Q: What chemical problem does this site on the bacterial RNA-binding protein KhpA pose for a nanobody?

A: It mixes charged and greasy surfaces. Its strands carry glutamates among hydrophobic side chains, while the neighboring helices carry arginines, so a binder has to cover nonpolar patches while accommodating both signs of charge. All structures and binding effects here are computational predictions, not experimental measurements.

Q: The target sequence is: MGEQSQSVDVRALIEQIAKALVDAPEEVSVEQIEGETTVFELTVAPDDLGKVIGRQGRVARALRALVGAAGIRARKRFGLEIIE

The starting nanobody is: EVQLLESGGGEVQPGGSLRLSCAASGFTISSNSMSWYRQAPGKQREWVSTITASGSTAYAESVKGRFTISRDNAKNTLYLQMSSLRAEDTAVYYCAAVVNVGGGEDDVVDYYKKYWGQGTLVTVKP

Modelled complex:
């Protein structure tokens, strides 16, 4: 085991979560756009949009809460845009 | 229908300048995030710059201080002012828009569609 502690790459974390939720994980990508608010653009296959949104938006809301909390730790504003 | 049409590409000497334009129709650019991307031959398309609806701007490290993104909301047109151009800036430049296509009455369920222009070629001669 190396001496390095594992750091969290929020882009990669979102990507892995989305891949676990969808039928076409090879179509999942996440792009990080830096700015006053760092925006993570999550792209999924059109038929998988509902899986990352969830019933009554529950999944999307959870993802945004997680991303927001990561931003607080990093002292930055983070946003999530889900792209079909 | 949403359309994005880039223009302003061409040949330029190293150290030169160009201004790219992207005329948008079918949506209002002031309400959406607008971006420039580029793709050099044989490489993956890469992000260059974004201007948000609020007017905040961001740049890839490779272009900071040399490129300026801006817009004219009255003309519904996005711009990229490029200066101090280098050979590695040679690429097809694409305009992109992220447009909200969901989230109606719920507000909880916002989702977007990303639209692309056809691209304009910038060549920086050695």
């Amino acid at each position: 085991m190396g001496e390095q502690s594992q750091s969290v790459d929020v882009r990669a974390l979102i990507e892995q979560i989305a891949k676990a939720l969808v039928d076409a994980p090879e179509e999942v990508s996440v792009e990080q756009i830096e700015g006053e608010t760092t925006v993570f653009e999550l792209t999924v296959a059109p038929d998988d949009l509902g899986k990352v949104i969830g019933r009554q938006g529950r999944v999307a809301r959870a993802l945004r809460a997680l991303v927001g909390a990561a931003g607080i730790r990093a002292r930055k504003r983070f946003g999530l845009e889900i792209i079909e | 229908e949403v359309q994005l049409l880039e223009s302003g590409g061409g040949e330029v000497q190293p150290g030169g300048s160009l201004r790219l334009s992207c005329a948008a129709s079918g949506f209002t650019i002031s309400s959406n995030s607008m971006s420039w991307y580029r793709q050099a031959p044989g490489k993956q398309r890469e992000w260059v710059s974004t201007i948000t609806a609020s007017g905040s701007t961001a740049y890839a490290e490779s272009v900071k201080g040399r490129f300026t993104i801006s817009r004219d909301n009255a003309k519904n047109t996005l711009y990229l002012q490029m200066s101090s151009l280098r050979a590695e800036d040679t690429a097809v430049y694409y305009c992109a828009a992220v447009v909200n296509v969901g989230g109606g009455e719920d507000d909880v369920v916002d989702y977007y569609k990303k639209y692309w222009g056809q691209g304009t070629l910038v060549t920086v001669k050695p």

Numbering each chain sequentially, without an antibody scheme, how do they meet?

A: Mostly through the binder's CDR3 loop. Its Tyr111 lies against target Leu49, Ile53 and Ile82, its Tyr112 pairs backbones with target Ile82 and Glu84, and its Lys114 forms salt bridges with target Glu31 and Glu41. In the binder's framework, Tyr37 hydrogen-bonds to target Glu31 and Trp47 rests on target Ile33.

Q: Does the binder edit Asp110Ser weaken or strengthen the association?

A: It strengthens it in the prediction and is carried forward. Both residues hydrogen-bond to target Arg64 through the backbone, so the contacts do not explain the gain.

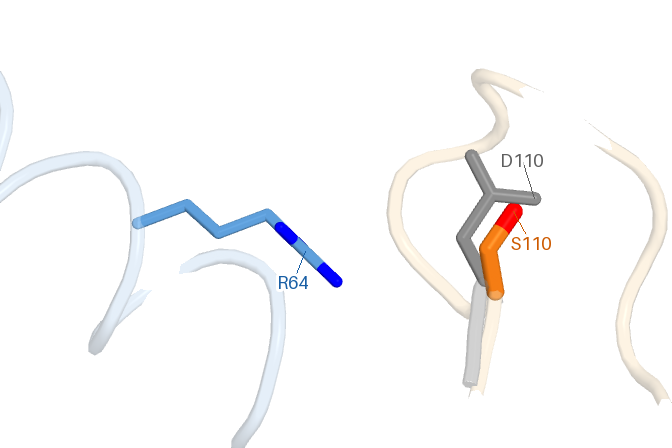
Asp110Ser beside target Arg64, with the old side chain gray, the new one orange and the target blue. These views use one predicted model apiece and draw its polar contacts as dashes; only those that persist from model to model count as bonds in the text.

Q: Does Lys114Arg impair binding, compared with the best design so far?

A: Yes, predicted binding is greatly impaired, so lysine stays. It bridges target Glu31 and Glu41 and leans on target Ile83, whereas the arginine candidate cannot be placed reliably. Positive charge alone appears insufficient here.

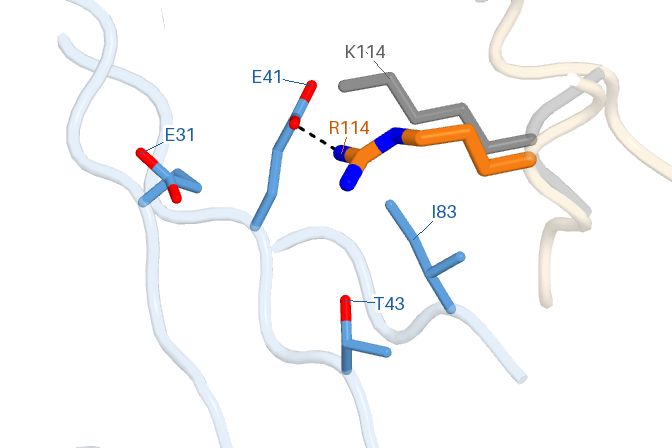
Lys114Arg with target Glu31, Glu41, Thr43 and Ile83.

Q: What is your best estimate for the neighboring Lys113Arg?

A: Binding is preserved, by this estimate, and the edit is not kept. Lysine only grazes target Ile83. Arginine gains a salt bridge to target Glu84, but binder Lys114 loses its packing against target Ile83, perhaps offsetting the benefit.

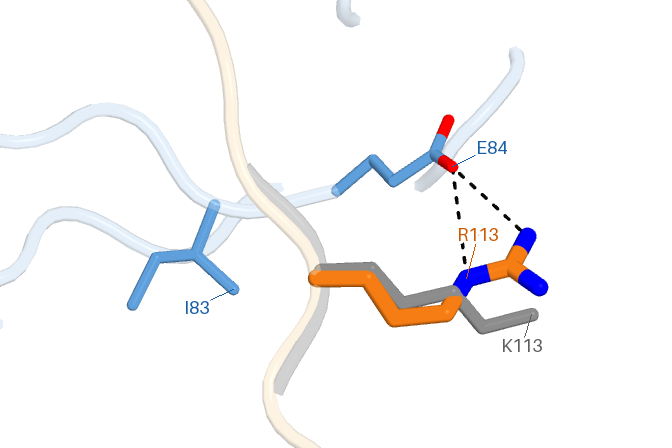
Lys113Arg with target Ile83 and Glu84.

Q: Should I prioritize Tyr112Ser?

A: Yes, predicted binding rises, and this becomes the best design so far. Tyrosine rests against target Glu81, while serine hydrogen-bonds to it and retains the backbone pairing with target Ile82 and Glu84. A small hydroxyl side chain may suit this acidic neighbor better than a bulky ring.

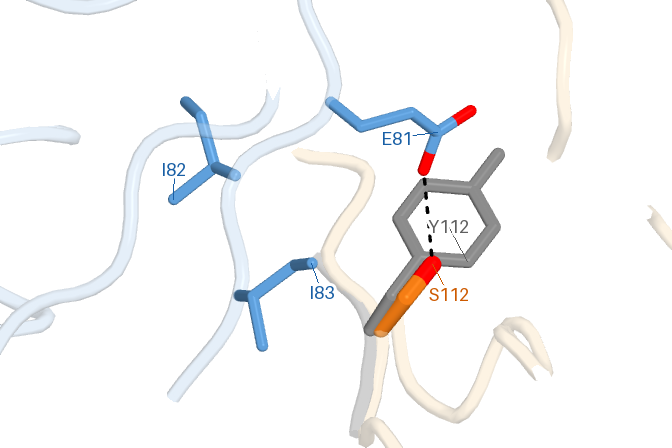
Tyr112Ser with target Glu81, Ile82 and Ile83.

Q: Do Ala58Arg and Ser112Gly together help or hurt?

A: They hurt badly in the prediction, and neither is kept. Ala58, in CDR2, only brushes target Glu34 and Gly35, while Ser112 bonds to target Glu81. The edited candidate has no dependable pose. Glycine removes the hydroxyl and may loosen the paired backbone, but either edit could be responsible.

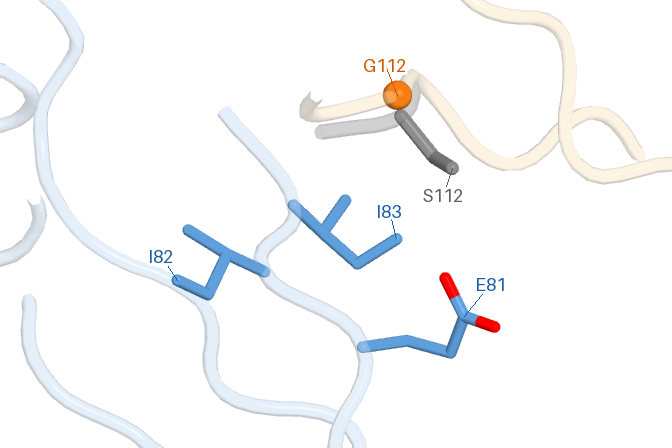
Ser112Gly with target Glu81, Ile82 and Ile83.

Q: Does Lys114Glu weaken or strengthen the association?

A: It sharply weakens the modelled association and is dropped. No reliable pose emerges, plausibly because an acid now faces target Glu31 and Glu41, turning lysine's two salt bridges into repulsion.

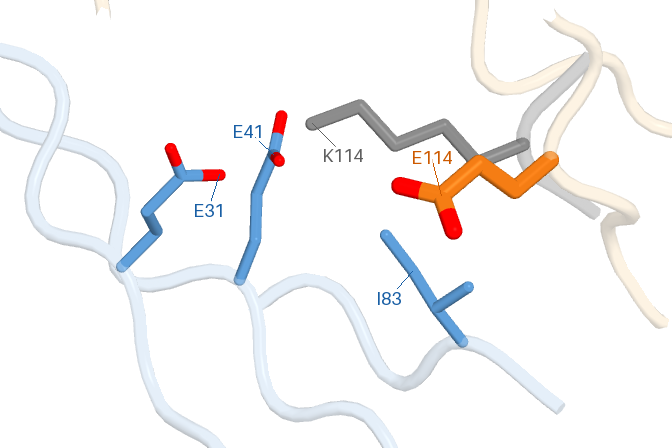
Lys114Glu laid onto the earlier design's pose, with target Glu31, Glu41 and Ile83.

Q: Does Lys113Met impair binding?

A: Yes, computed binding falls steeply, so lysine remains. Both side chains lie against target Glu84 in this comparison, so the contacts leave the loss unexplained. Since arginine is tolerated, positive charge near that acid may matter.

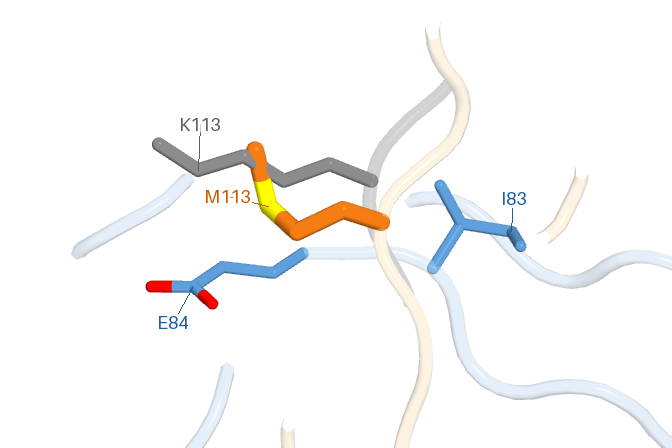
Lys113Met with target Ile83 and Glu84.

Q: Could you estimate whether Thr52Trp strengthens, weakens or preserves binding?

A: It strengthens it greatly, by this estimate, and is carried forward. Threonine at this CDR2 position makes no lasting contact, whereas tryptophan reaches target Ile33, Gly35 and Val39. Covering that nonpolar patch with a broad ring probably outweighs the contact binder Tyr111 loses with target Ile53.

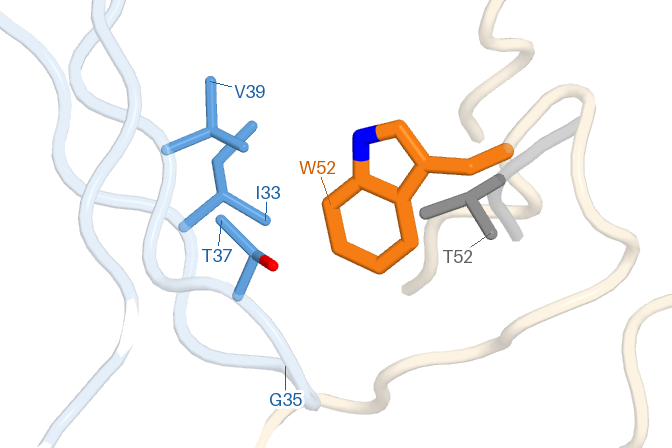
Thr52Trp with target Ile33, Gly35, Thr37 and Val39.

Q: Should I prioritize the candidate combining Asp107Ser and Ser110Arg?

A: Yes, binding is expected to rise, and both edits are kept. Asp107 hardly reaches target Arg64, and Ser107 has no steady partner. Arg110 retains the backbone bond to target Arg64, packs against that residue and hydrogen-bonds to the backbone of target Leu80. These additions may outweigh having two positive charges close together, although neither edit can be credited alone.

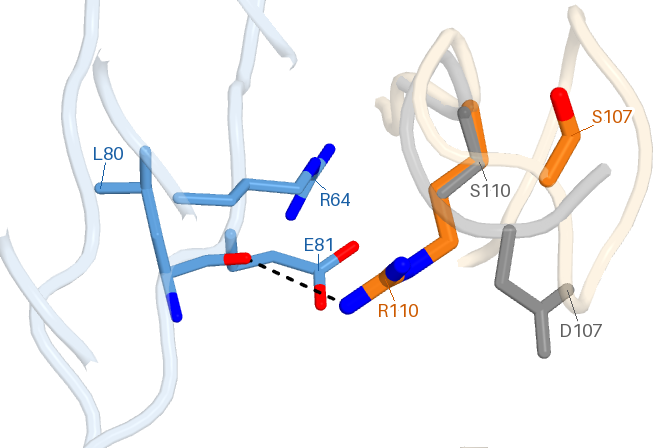
Ser110Arg and Asp107Ser with target Arg64, Leu80 and Glu81.

Q: On this background, does Lys114Arg help or hurt?

A: It hurts predicted binding, and lysine stays. Arginine keeps the salt bridge to target Glu41 and the contact with target Ile83, but loses the bridge to target Glu31. Lysine's compact charged tip seems to fit the two acids better.

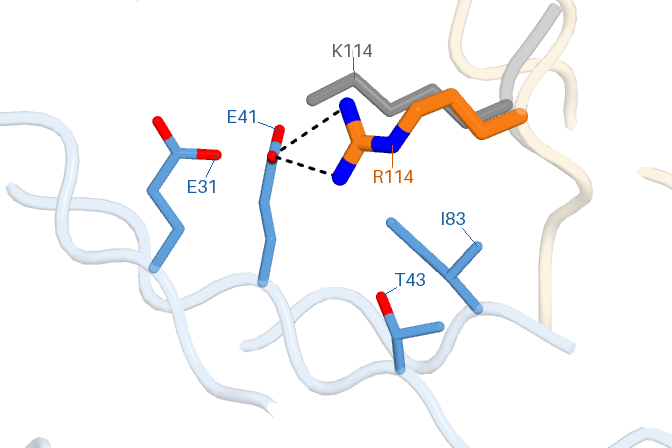
Lys114Arg with target Glu31, Glu41, Thr43 and Ile83.

Q: Do Val101Ala and Val108Glu together weaken or strengthen the association?

A: They do neither in the prediction, and are set aside. Binder position 101 skims target Glu84 either way. Glu108 keeps valine's packing on target Arg61 and backbone bond to target Arg64, and adds a salt bridge to the former. Packing also shifts at binder Val109 and Tyr111. The bridge may only repay the cost of stripping water from the charges, but the pairing obscures each edit's effect.

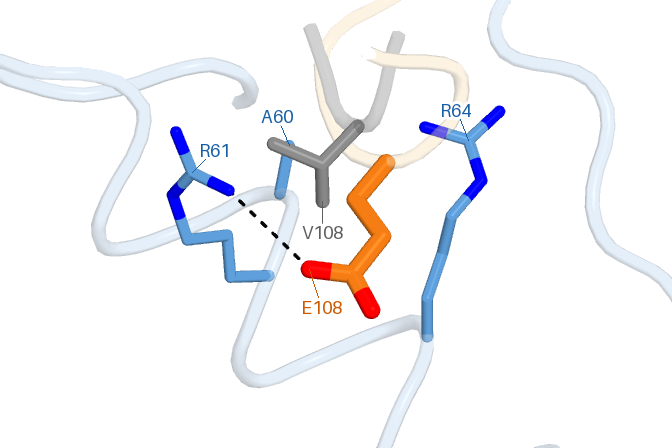
Val108Glu with target Ala60, Arg61 and Arg64.

Q: Does Ala58Trp impair binding?

A: No, predicted binding is left about the same, and alanine stays. Tryptophan turns a glancing contact into packing along target Glu34, Gly35 and Glu36, and binder Trp52 gains contacts with target Glu34. However, binder Trp47 loses target Ile33, so the changes may cancel.

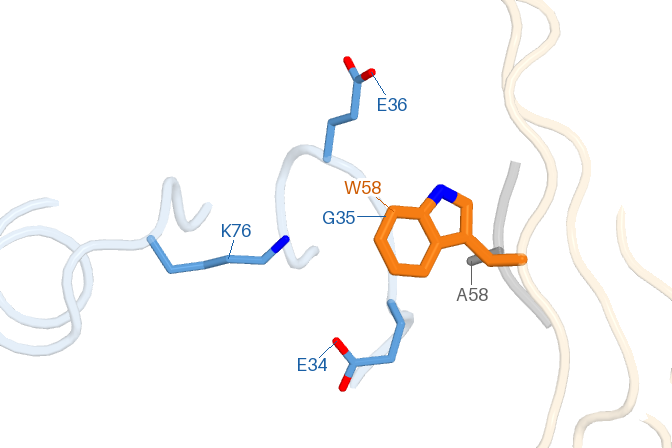
Ala58Trp with target Glu34, Gly35, Glu36 and Lys76.

Q: What is your best estimate for Lys114His?

A: Binding is much weaker, by this estimate, and the edit is dropped. Histidine still touches target Ile83 but bridges neither target Glu31 nor Glu41, probably because it is shorter than lysine and mostly uncharged.

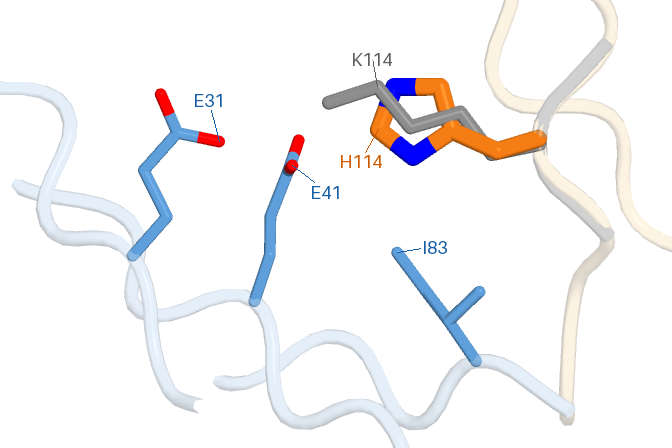
Lys114His with target Glu31, Glu41 and Ile83.

Q: Should I prioritize Arg110Asp?

A: No, predicted binding falls heavily, so arginine stays. Its contacts with target Arg64 and Leu80 give way to a complex too uncertain to interpret. This suggests that arginine's reach matters more than offering target Arg64 an opposite charge. The starting design does dock with aspartate here, so the background probably matters too.

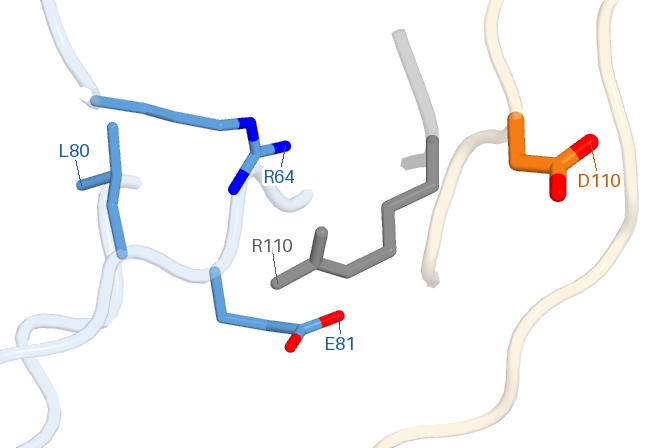
Arg110Asp laid onto the earlier design's pose, with target Arg64, Leu80 and Glu81.

Q: Does Tyr111Lys help or hurt?

A: It hurts modelled binding severely and is not kept. Tyrosine lies against target Leu49, Ile82 and Glu84. Lysine trades that packing for a salt bridge to target Glu84, which binder Val101 now also touches, while binder Lys114 loses target Ile83. An ion pair seems a poor substitute for covering the hydrophobic patch.

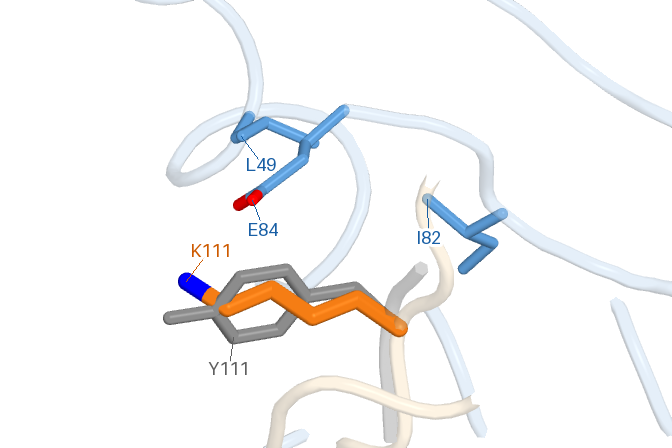
Tyr111Lys with target Leu49, Ile82 and Glu84.

Q: Does Ser56Asn weaken or strengthen the association?

A: Neither, as computed, so serine stays in CDR2. A faint contact with target Glu36 becomes a hydrogen bond, which may be worth little on a loop where water can compete.

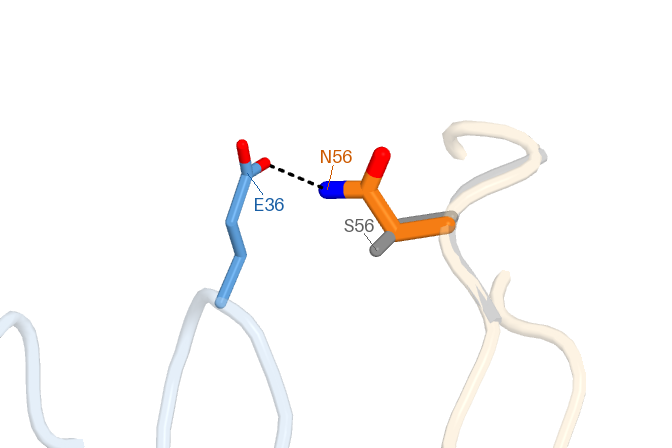
Ser56Asn with target Glu36.

Q: Does Ser112Lys impair binding?

A: No, binding is predicted to hold steady, and serine is retained. Lysine replaces the hydrogen bond to target Glu81 with packing and a salt bridge, and the backbone pairing persists, though binder Lys114 loses target Ile83. Either polar partner appears to suit that acid.

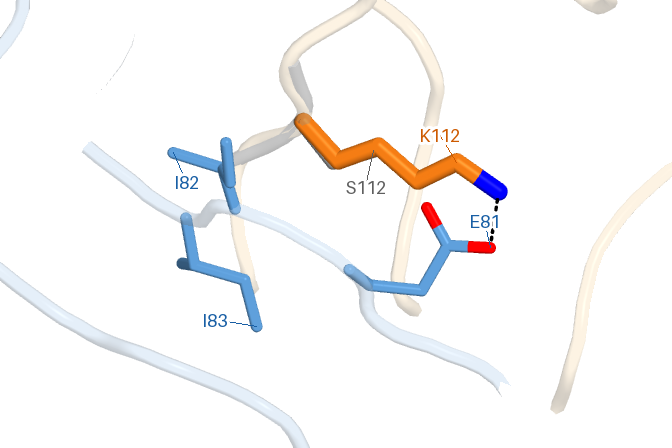
Ser112Lys with target Glu81, Ile82 and Ile83.

Q: Could you estimate the effect of Ala58Gly with Lys113Pro?

A: They weaken binding greatly, by this estimate, and both are dropped. Ala58 only brushes target Glu34 and Gly35, as Lys113 does target Ile83, yet the candidate has no trustworthy pose. Proline removes a charge and could distort the backbone between binder Ser112 and Lys114, though glycine may contribute too.

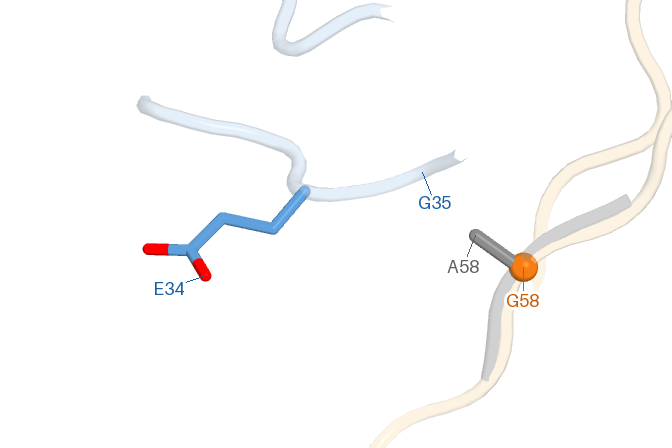
Ala58Gly laid onto the earlier design's pose, with target Glu34 and Gly35.

Q: Does Val109Thr help or hurt?

A: Neither, in the prediction, so valine stays. Both residues rest on target Ile53, and their similar branched shapes probably make them interchangeable here.

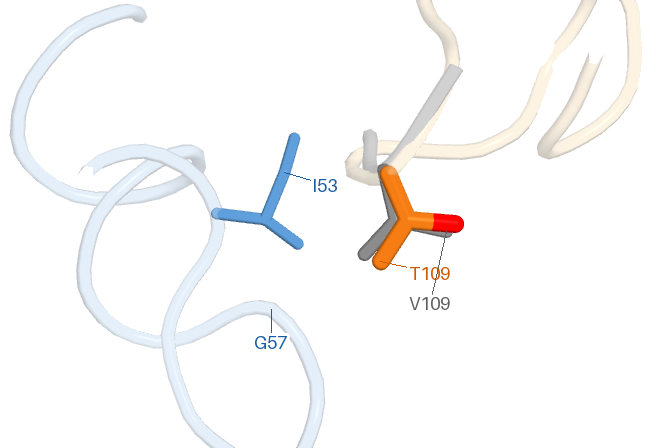
Val109Thr with target Ile53 and Gly57.

Q: Which candidate is best overall?

A: The one that differs from the start by Thr52Trp, Asp107Ser, Asp110Arg and Tyr112Ser. Its predicted binding is far better than the starting design's, and its interface is modelled with confidence.

Its sequence is: EVQLLESGGGEVQPGGSLRLSCAASGFTISSNSMSWYRQAPGKQREWVSTIWASGSTAYAESVKGRFTISRDNAKNTLYLQMSSLRAEDTAVYYCAAVVNVGGGEDSVVRYSKKYWGQGTLVTVKP

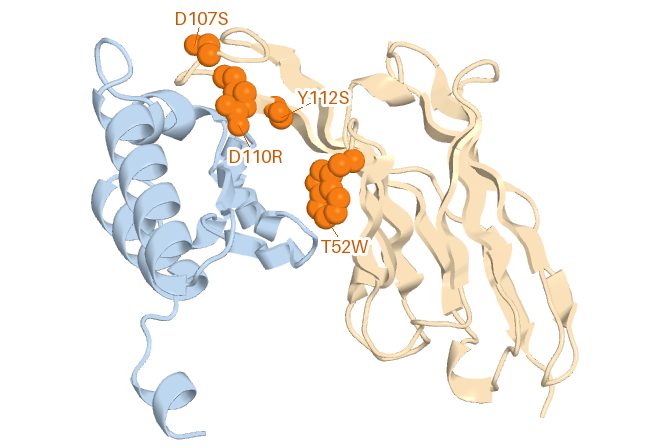
The whole final complex, with the target pale blue, the binder pale orange and side chains that differ from the start as orange spheres.

Q: What does this target want from a binder?

A: The predictions favor hydrophobic cover in two places: binder Trp52 over target Ile33 and Val39, and binder Tyr111 over target Leu49 and Ile82. They favor lysine specifically at binder position 114, bridging target Glu31 and Glu41. Elsewhere in CDR3, they favor arginine at 110, selected alongside serine at 107, a positive residue at 113, and serine or lysine at 112 to engage target Glu81 while the backbones pair. Binder Tyr37 and Trp47 also sit in the interface, though no edit tests them.

They disfavor replacing binder Lys114, even with arginine, putting lysine at 111 or methionine at 113, and returning aspartate to 110. Glycine at 112 and proline at 113 are suspect, although each appears only with another edit. Extra contacts from binder positions 56, 58 and 108 come with no clear predicted gain, so a new contact is best judged together with what it costs elsewhere.